# Mutating a minibinder against a Sel1 repeat

Our target is a Sel1 repeat from Akkermansia glycaniphila.

Target sequence: MMKDDSWNELVKAYRMGAELGEPEAQFRLGSCFANGYGVEQDKEEAAGWYAKAAEQGYMLAQAALALCYSFGNGVPMDKEKAFGWYLKAAEQGYANAQCNVGNCYELGEGVPVDRAEAAKWYRLAAENGQVDAMIYLAEYYTAGTGVEKDLEEAAKLYFRAKELGAEEVPEG

Starting binder sequence: MSGIRVKAESAIKLIDEKLASGEFTESRKVVLRVFKKMVEKAAGDPEPVNEIYRELIDWLALPR

Structure prediction before any mutation:
Amino acid sequence: MMKDDSWNELVKAYRMGAELGEPEAQFRLGSCFANGYGVEQDKEEAAGWYAKAAEQGYMLAQAALALCYSFGNGVPMDKEKAFGWYLKAAEQGYANAQCNVGNCYELGEGVPVDRAEAAKWYRLAAENGQVDAMIYLAEYYTAGTGVEKDLEEAAKLYFRAKELGAEEVPEG
Amino acid sequence: MSGIRVKAESAIKLIDEKLASGEFTESRKVVLRVFKKMVEKAAGDPEPVNEIYRELIDWLALPR
Repeated sequence: MMKDDSWNELVKAYRMGAELGEPEAQFRLGSCFANGYGVEQDKEEAAGWYAKAAEQGYMLAQAALALCYSFGNGVPMDKEKAFGWYLKAAEQGYANAQCNVGNCYELGEGVPVDRAEAAKWYRLAAENGQVDAMIYLAEYYTAGTGVEKDLEEAAKLYFRAKELGAEEVPEG
Repeated sequence: MSGIRVKAESAIKLIDEKLASGEFTESRKVVLRVFKKMVEKAAGDPEPVNEIYRELIDWLALPR
């Protein structure tokens, strides 16, 4: 795949907006550094830009910064900080972050295990169209984990996940 | 239009419509103008134009 200096010019344009404080530009610039796109990869620089956008309430950056803390990408691993940032994005209605908060409660990542709380967050994510959360919540209804057992509700959730999953690209 | 190859002319038309829309800040217009220059520089070669177009669409899809 041939790349030329024009991709670096795109990153410079993202940087202009980022330095002006535009959170979308800060998020996109962070993504460029995280992946080495148009610039040399730099996970510390990525986390720094994500943090600036996250502090402004940009929910995609809050989730990206949470991921950085979850895996120690550009910052020391800190599951409590990861949970905190996922929670901020989830409270804004970001369905992927809502599912991740559910996972944190299910697995005890940065917060004590609480399957009732996990079910609540999976329900919010499912209501916002998050397919994985529909499956996780259906499993909870099947087993009576965190919720009262309800096979009819589980079936409805599996059916919705199957309908939406037909459009989904498998893990890439 | 997902998954369909895009010619340079179609990409430029989309960018010009966005520049004329009044919905973008000056810094975001700079980004659009860089995309346009990138498409023009790659003109006639569908592989780079398709790659630039994917990046443009992803960038346009970012929430505000």

Everything said here about binding traces back to a predicted interface, so structures and outcomes alike are computed rather than measured.

## Tryptophan in place of Glu55

We begin with tryptophan in place of Glu55, in the binder's third helix. In the prediction, this variant comes out far behind the parent, meaning the best design so far, here the starting one.

The glutamate lies against the target's Trp7 and Tyr37, hydrogen-bonds to its Tyr14 and forms a salt bridge with its Arg28. With tryptophan, no reliable binding pose emerges. A bulky, neutral ring probably cannot stand in for a carboxylate with these polar partners, and we keep the glutamate.

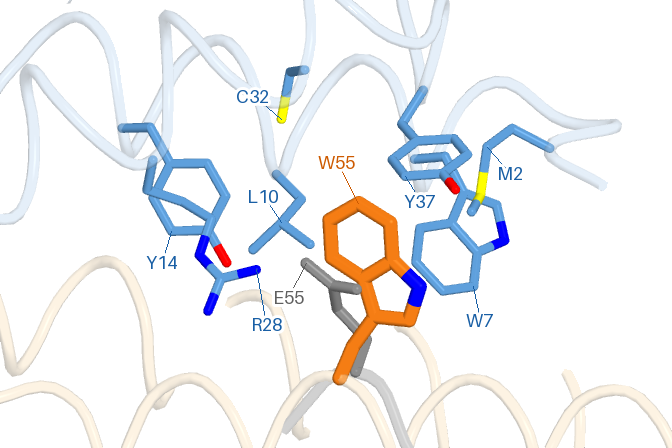
Tryptophan in place of Glu55 near target Trp7, Tyr14, Arg28 and Tyr37, with the old side chain gray, the new one orange and target residues blue. Each close-up shows one of several predicted models, with close polar atoms joined by dashes; the text goes by what most predictions agree on, which may be fewer bonds.

## Valine in place of Phe35

Now take valine in place of Phe35, in the second helix. The prediction puts it far behind the parent. Phenylalanine rests against the target's Leu10, whereas the valine variant cannot be placed on the target with confidence. Valine is hydrophobic too, but much shorter, so this position seems to need reach as well as a nonpolar surface.

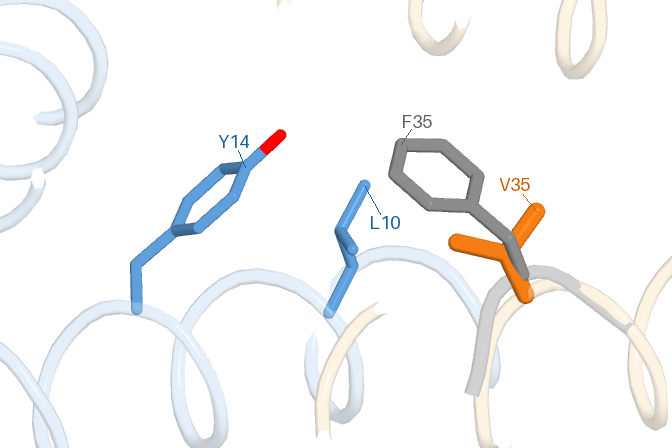
Valine in place of Phe35, laid onto the parent's pose, with target Leu10 and Tyr14.

## Glutamate in place of Val31

With glutamate in place of Val31, a turn earlier in that helix, the design falls far behind in the prediction. The valine sits against the target's Ala13 and Tyr14, and after the mutation the complex has no dependable arrangement. The likely cost is taking a charged group out of water and pressing it onto a largely nonpolar patch.

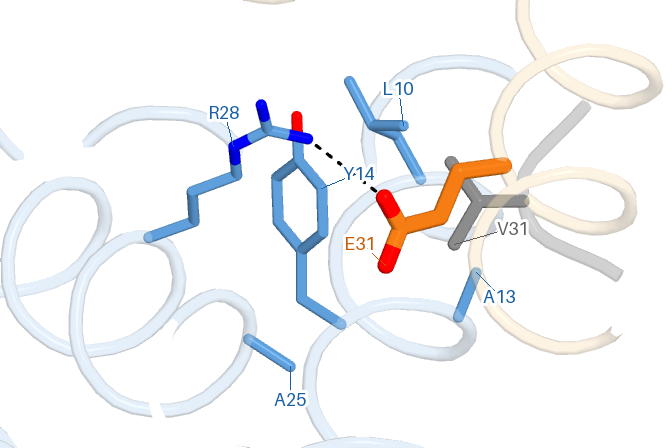
Glutamate in place of Val31, with target Leu10, Ala13 and Tyr14.

## Tryptophan in place of Ile52

Tryptophan in place of Ile52, in the third helix, comes out far behind in the prediction. Isoleucine touches the target's Trp7. You might imagine two tryptophans stacking here, but no convincing pose appears. Perhaps the larger ring has no room between the target and the binder's own helices.

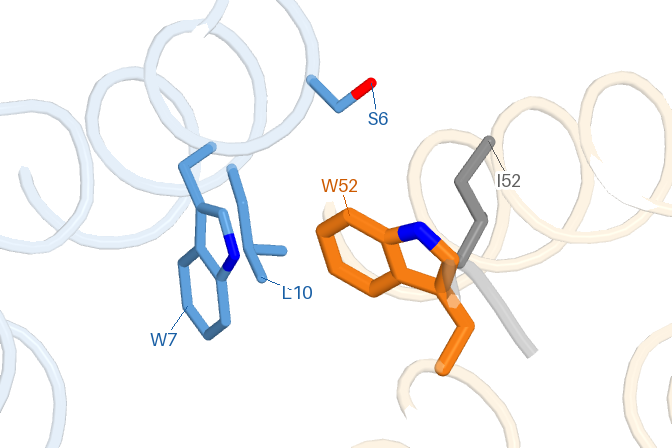
Tryptophan in place of Ile52, with target Ser6, Trp7 and Leu10.

## Glutamate in place of Phe35

What about glutamate in place of Phe35? It lands far behind the parent in the prediction. The ring that meets the target's Leu10 is gone, and the binder's placement becomes uncertain. A carboxylate is a poor partner for leucine, though the valine variant suggests that losing the ring may be damaging enough without any charge.

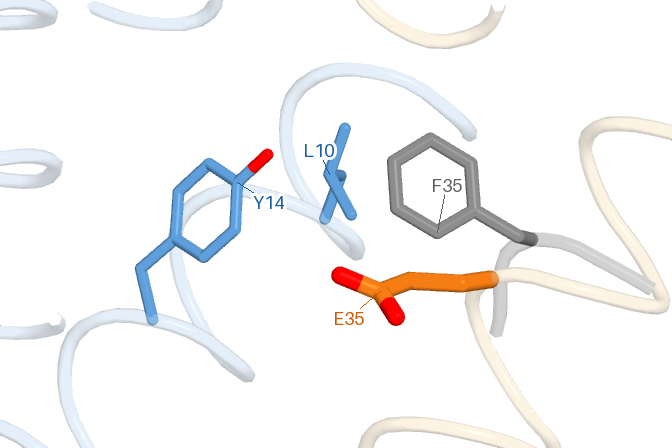
Glutamate in place of Phe35, laid onto the parent's pose, with target Leu10 and Tyr14.

## Valine in place of Pro63

Moving to the binder's tail, we have valine in place of Pro63, which comes out behind in the prediction.

Proline nestles against the target's Tyr58 and Leu60, and its backbone hydrogen-bonds to that tyrosine. Valine meets the target's Glu24 instead, and the backbone bond passes to binder Leu62. Binder Glu55 also loses touch with target Tyr37. Proline's ring restricts the backbone, and may be what holds the tail in position. The starting design remains the parent.

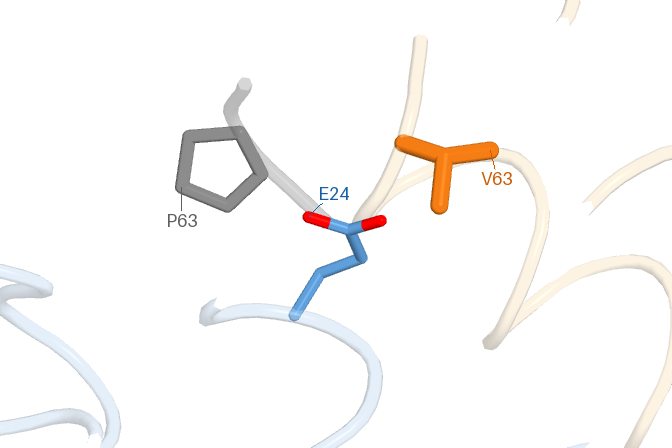
Valine in place of Pro63 beside target Glu24, with the old binder laid onto the new pose.

## Alanine in place of Pro48

Alanine in place of Pro48, in the third helix, comes out ahead in the prediction and gives us a new parent.

Neither residue makes lasting contact with the target, and binder Glu55 loses its contact with target Tyr37, so the contacts don't explain the gain. Alanine generally suits a helix better than proline does, so the benefit may lie in the binder's own fold.

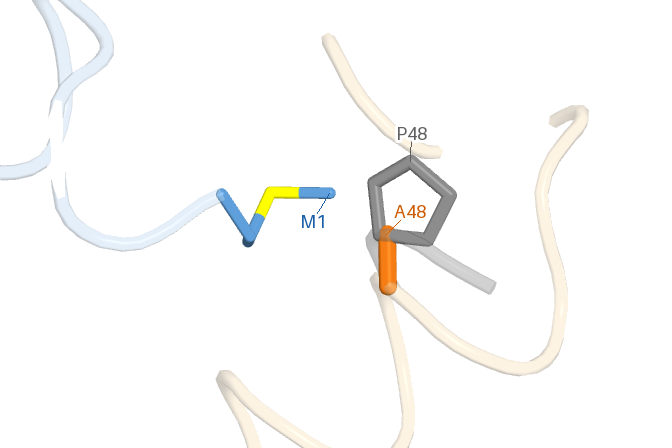
Alanine in place of Pro48, with target Met1.

## Lysine in place of Val31

Carrying Ala48 forward, we come to lysine in place of Val31. This variant is predicted to fall far behind. Where valine fits against the target's Ala13 and Tyr14, lysine leaves us without a trustworthy pose. Both signs of charge fare badly here, which suggests that the site needs something compact and nonpolar.

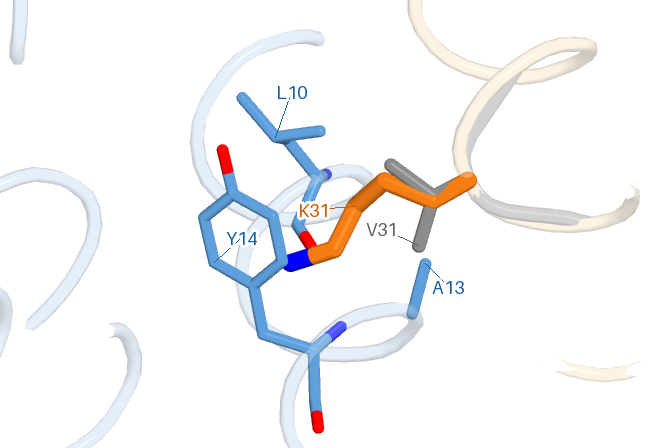
Lysine in place of Val31, laid onto the parent's pose, with target Leu10, Ala13 and Tyr14.

## Glutamine in place of Arg28

Next is glutamine in place of Arg28, in the binder's second helix. The prediction puts it ahead, so the parent now carries both Gln28 and Ala48.

The binder's arginine forms a salt bridge with the target's Glu24, and glutamine keeps that partner through a hydrogen bond. Why would giving up a charge pair help? The contacts alone don't settle it, but a shorter, neutral amide may fit this spot more easily.

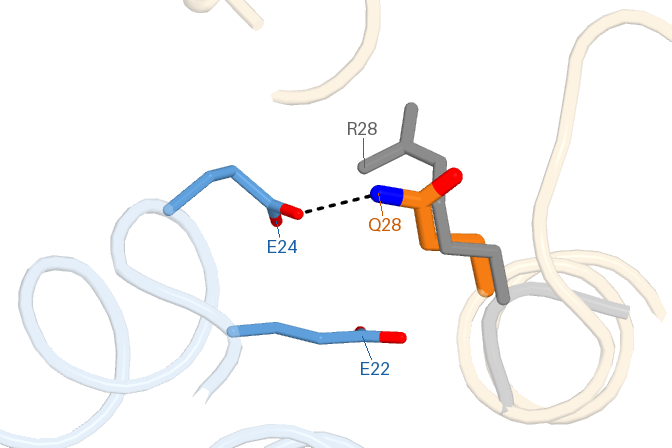
Glutamine in place of the binder's Arg28, with target Glu22 and Glu24.

## Tyrosine in place of Phe35

Tyrosine in place of Phe35 adds just a hydroxyl, and the variant comes out behind in the prediction. The ring still meets the target's Leu10, and it even gains a hydrogen bond to the target's Tyr14. That bond may not repay the cost of fitting a polar group into the interface. The setback is smaller than with valine or glutamate, consistent with the ring itself being valuable.

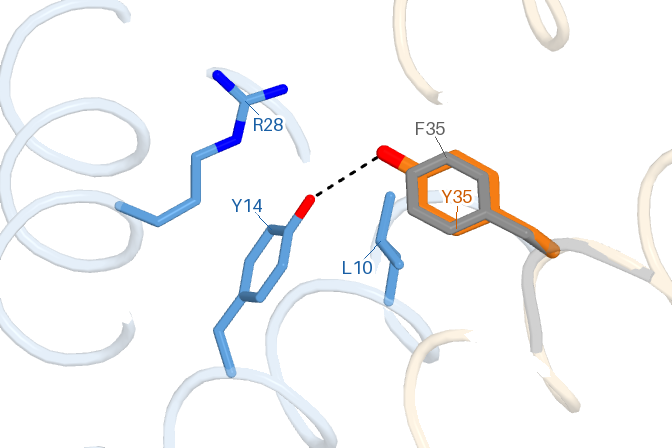
Tyrosine in place of Phe35, with target Leu10, Tyr14 and Arg28.

## Alanine in place of Glu51

With alanine in place of Glu51, in the third helix, the prediction is about level with the parent. Glutamate leans on the target's Trp7, while alanine only grazes it. This contact appears dispensable, perhaps because the binder's Met38, Ile52 and Glu55 also cover that ring. We leave the parent as it is.

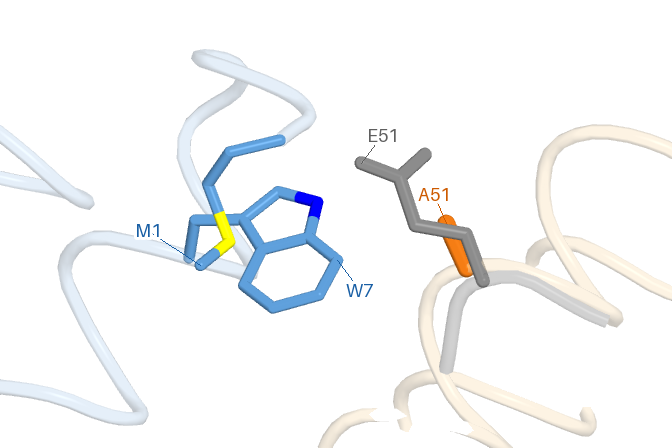
Alanine in place of Glu51, with target Met1 and Trp7.

## Asparagine in place of Val34

Back in the second helix, asparagine in place of Val34 comes out behind in the prediction. Valine presses against the target's Glu9 and Leu10, but asparagine merely brushes those residues and the target's Ala13. Its flat, polar amide probably fills the space less well than valine's branched side chain. Binder Arg64 picks up a contact with target Glu24, without making up the difference.

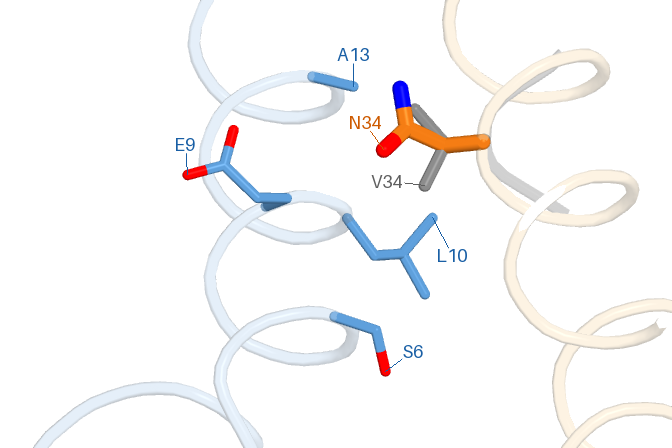
Asparagine in place of Val34, with target Glu9, Leu10 and Ala13.

## Threonine in place of Val34

Now consider threonine in place of Val34. It comes out roughly even in the prediction, and the parent keeps valine. Threonine preserves the contacts with the target's Glu9 and Leu10. It has nearly valine's shape, branching right beside the backbone, so we can infer that some polarity is acceptable here as long as the shape stays.

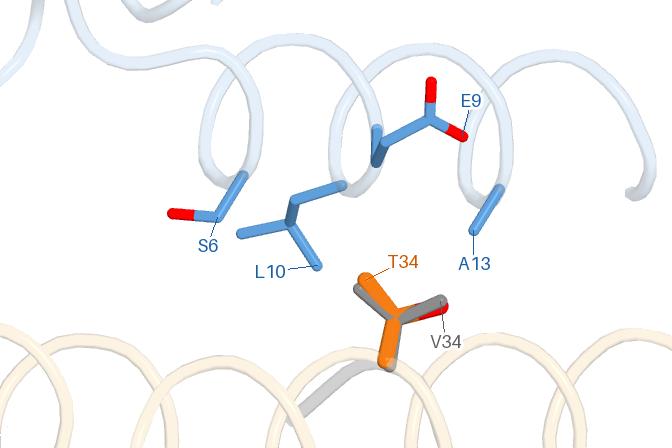
Threonine in place of Val34, with target Glu9, Leu10 and Ala13.

## Valine in place of Pro63, alongside Gln28 and Ala48

We return to valine in place of Pro63, on the current parent, and this time it comes out far behind in the prediction. Again the position trades the target's Tyr58 and Leu60 for its Glu24, and binder Leu62 takes over the backbone hydrogen bond. Proline is favored in both backgrounds, although these contacts don't tell us why the loss is larger here.

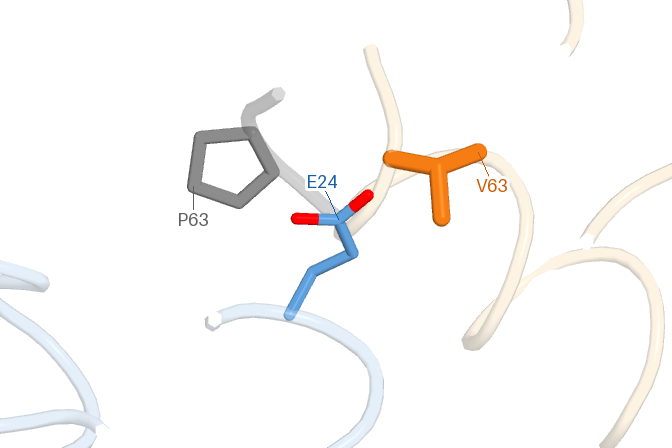
Valine in place of Pro63, with target Glu24 and the old binder overlaid on the new pose.

## Tryptophan in place of Leu62

One residue earlier in the tail, tryptophan in place of Leu62 leaves the design behind in the prediction.

Leucine lies against the target's Glu24, Phe27 and Arg28, whereas tryptophan moves over to its Met59 and Leu60. Binder Pro63 no longer rests on target Tyr58 and Leu60, and binder Gln28 loses its hydrogen bond to target Glu24. There are gains too: binder Val30 touches target Ala13, and binder Asp58 makes a salt bridge and a backbone hydrogen bond with target Arg28. The large ring seems to force a rearrangement that costs more than it returns.

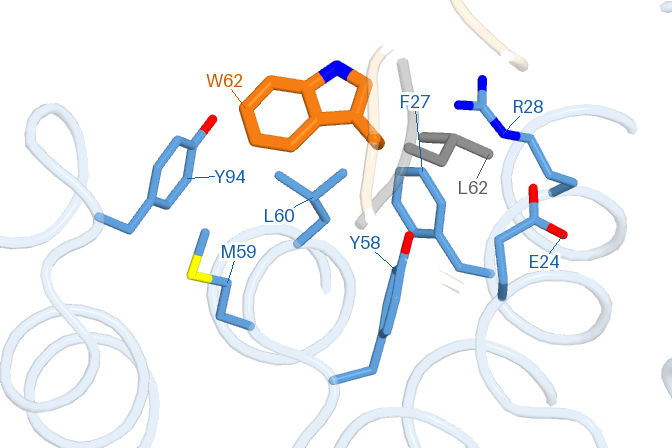
Tryptophan in place of Leu62, with target Glu24, Phe27, Arg28, Met59 and Leu60.

## Lysine in place of Glu23

Lysine in place of Glu23 reverses a charge in the loop before the binder's second helix. The prediction has it about level, and the parent stands. Neither side chain engages the target consistently. Although the target has glutamates at the binding site, this position is presumably too far away to benefit.

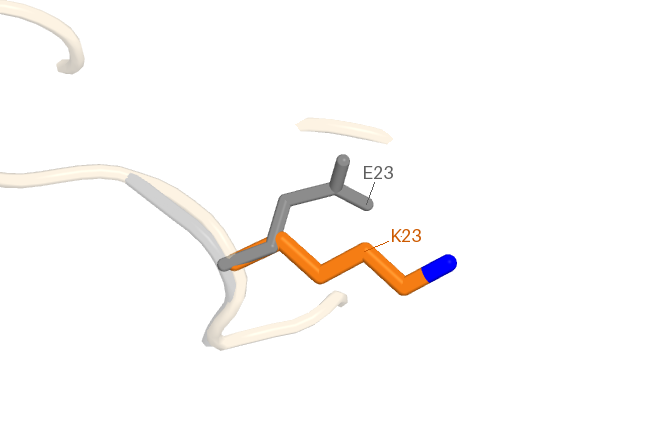
Lysine in place of Glu23, with no target residue close enough to be drawn.

## Glycine in place of Val34

What happens with glycine in place of Val34? The variant drops far behind in the prediction. No side chain remains to meet the target's Glu9 and Leu10, and no reliable pose is found. Glycine also tends to loosen helices, so both lost packing and a less stable backbone could contribute.

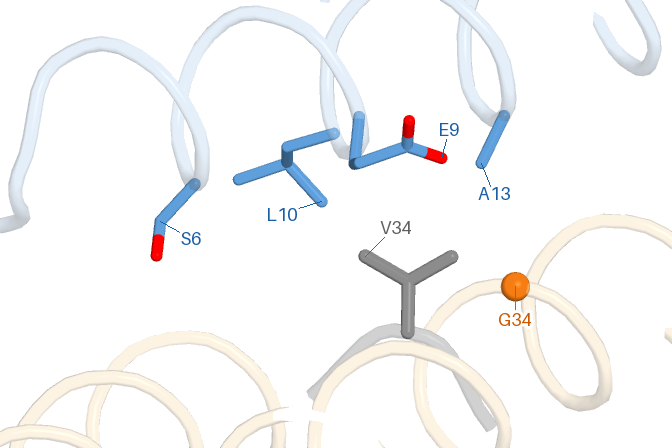
Glycine in place of Val34, with target Glu9, Leu10 and Ala13.

## Glycine in place of Leu62

Glycine in place of Leu62 comes out behind the parent in the prediction. Leucine's fit against the target's Glu24, Phe27 and Arg28 gives way to faint contact with its Arg28 and Tyr58. That arginine also switches its salt bridge from binder Glu55 to binder Asp58, with which it gains a backbone hydrogen bond. Taken together with tryptophan, this suggests a site suited to a medium-sized hydrophobic residue.

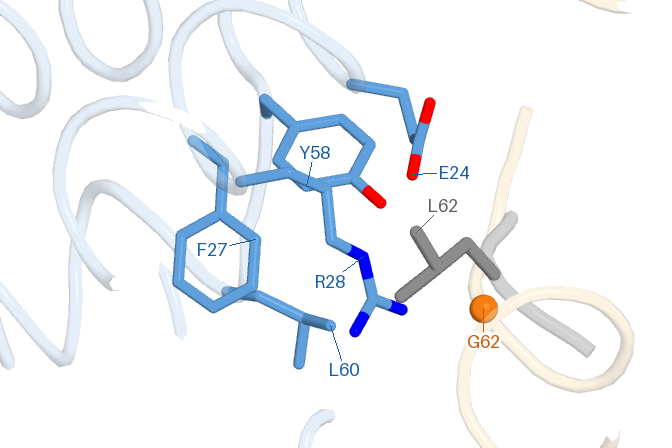
Glycine in place of Leu62, with target Glu24, Phe27, Arg28 and Tyr58.

## Aspartate in place of Gln28

With aspartate in place of Gln28, the binder comes out behind in the prediction. The hydrogen bond to the target's Glu24 is lost, and a negative charge now sits near both that residue and the target's Glu22. Repulsion is the likely explanation, and a new contact between binder Arg64 and target Glu24 does not offset the loss. We keep glutamine.

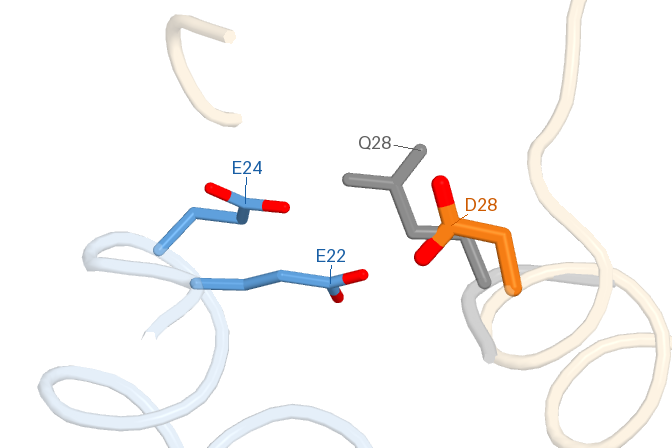
Aspartate in place of Gln28, with target Glu22 and Glu24.

## Glutamine in place of Arg28 with alanine in place of Pro48

The best design overall has glutamine in place of Arg28 and alanine in place of Pro48. It comes out ahead of the starting binder in the prediction, with a confidently modelled interface.

Final binder sequence: MSGIRVKAESAIKLIDEKLASGEFTESQKVVLRVFKKMVEKAAGDPEAVNEIYRELIDWLALPR

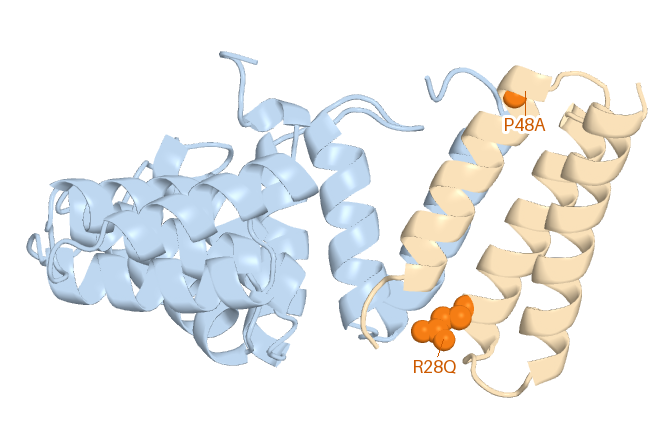
The whole final complex, with the target pale blue, the binder pale orange and the mutated side chains, Gln28 and Ala48, as orange spheres.

So what does this target want from a binder? The predictions favor closely fitted hydrophobic side chains along the target helix bearing Trp7, Leu10, Ala13 and Tyr14. On the binder, that means compact Val31, an unsubstituted ring at Phe35, Ile52 over a bulky aromatic, and a small branched residue, valine or threonine, at position 34.

Around this core, they favor binder Glu55 facing the target's Arg28, and a neutral hydrogen-bond donor, binder Gln28, facing the target's Glu24. In the tail, they favor Leu62 against the target's Phe27 and its neighbors, and Pro63 against its Tyr58 and Leu60. Alanine is preferred to proline at binder position 48, while positions 23 and 51 tolerate the mutations tried.

As for what to avoid on the binder, the predictions argue against charge at positions 31 and 35, an acid at 28, tryptophan at 52, 55 or 62, and glycine at 34 or 62. Even a new hydrogen bond or salt bridge can accompany weaker predicted binding, so they favor preserving the existing fit over simply adding contacts.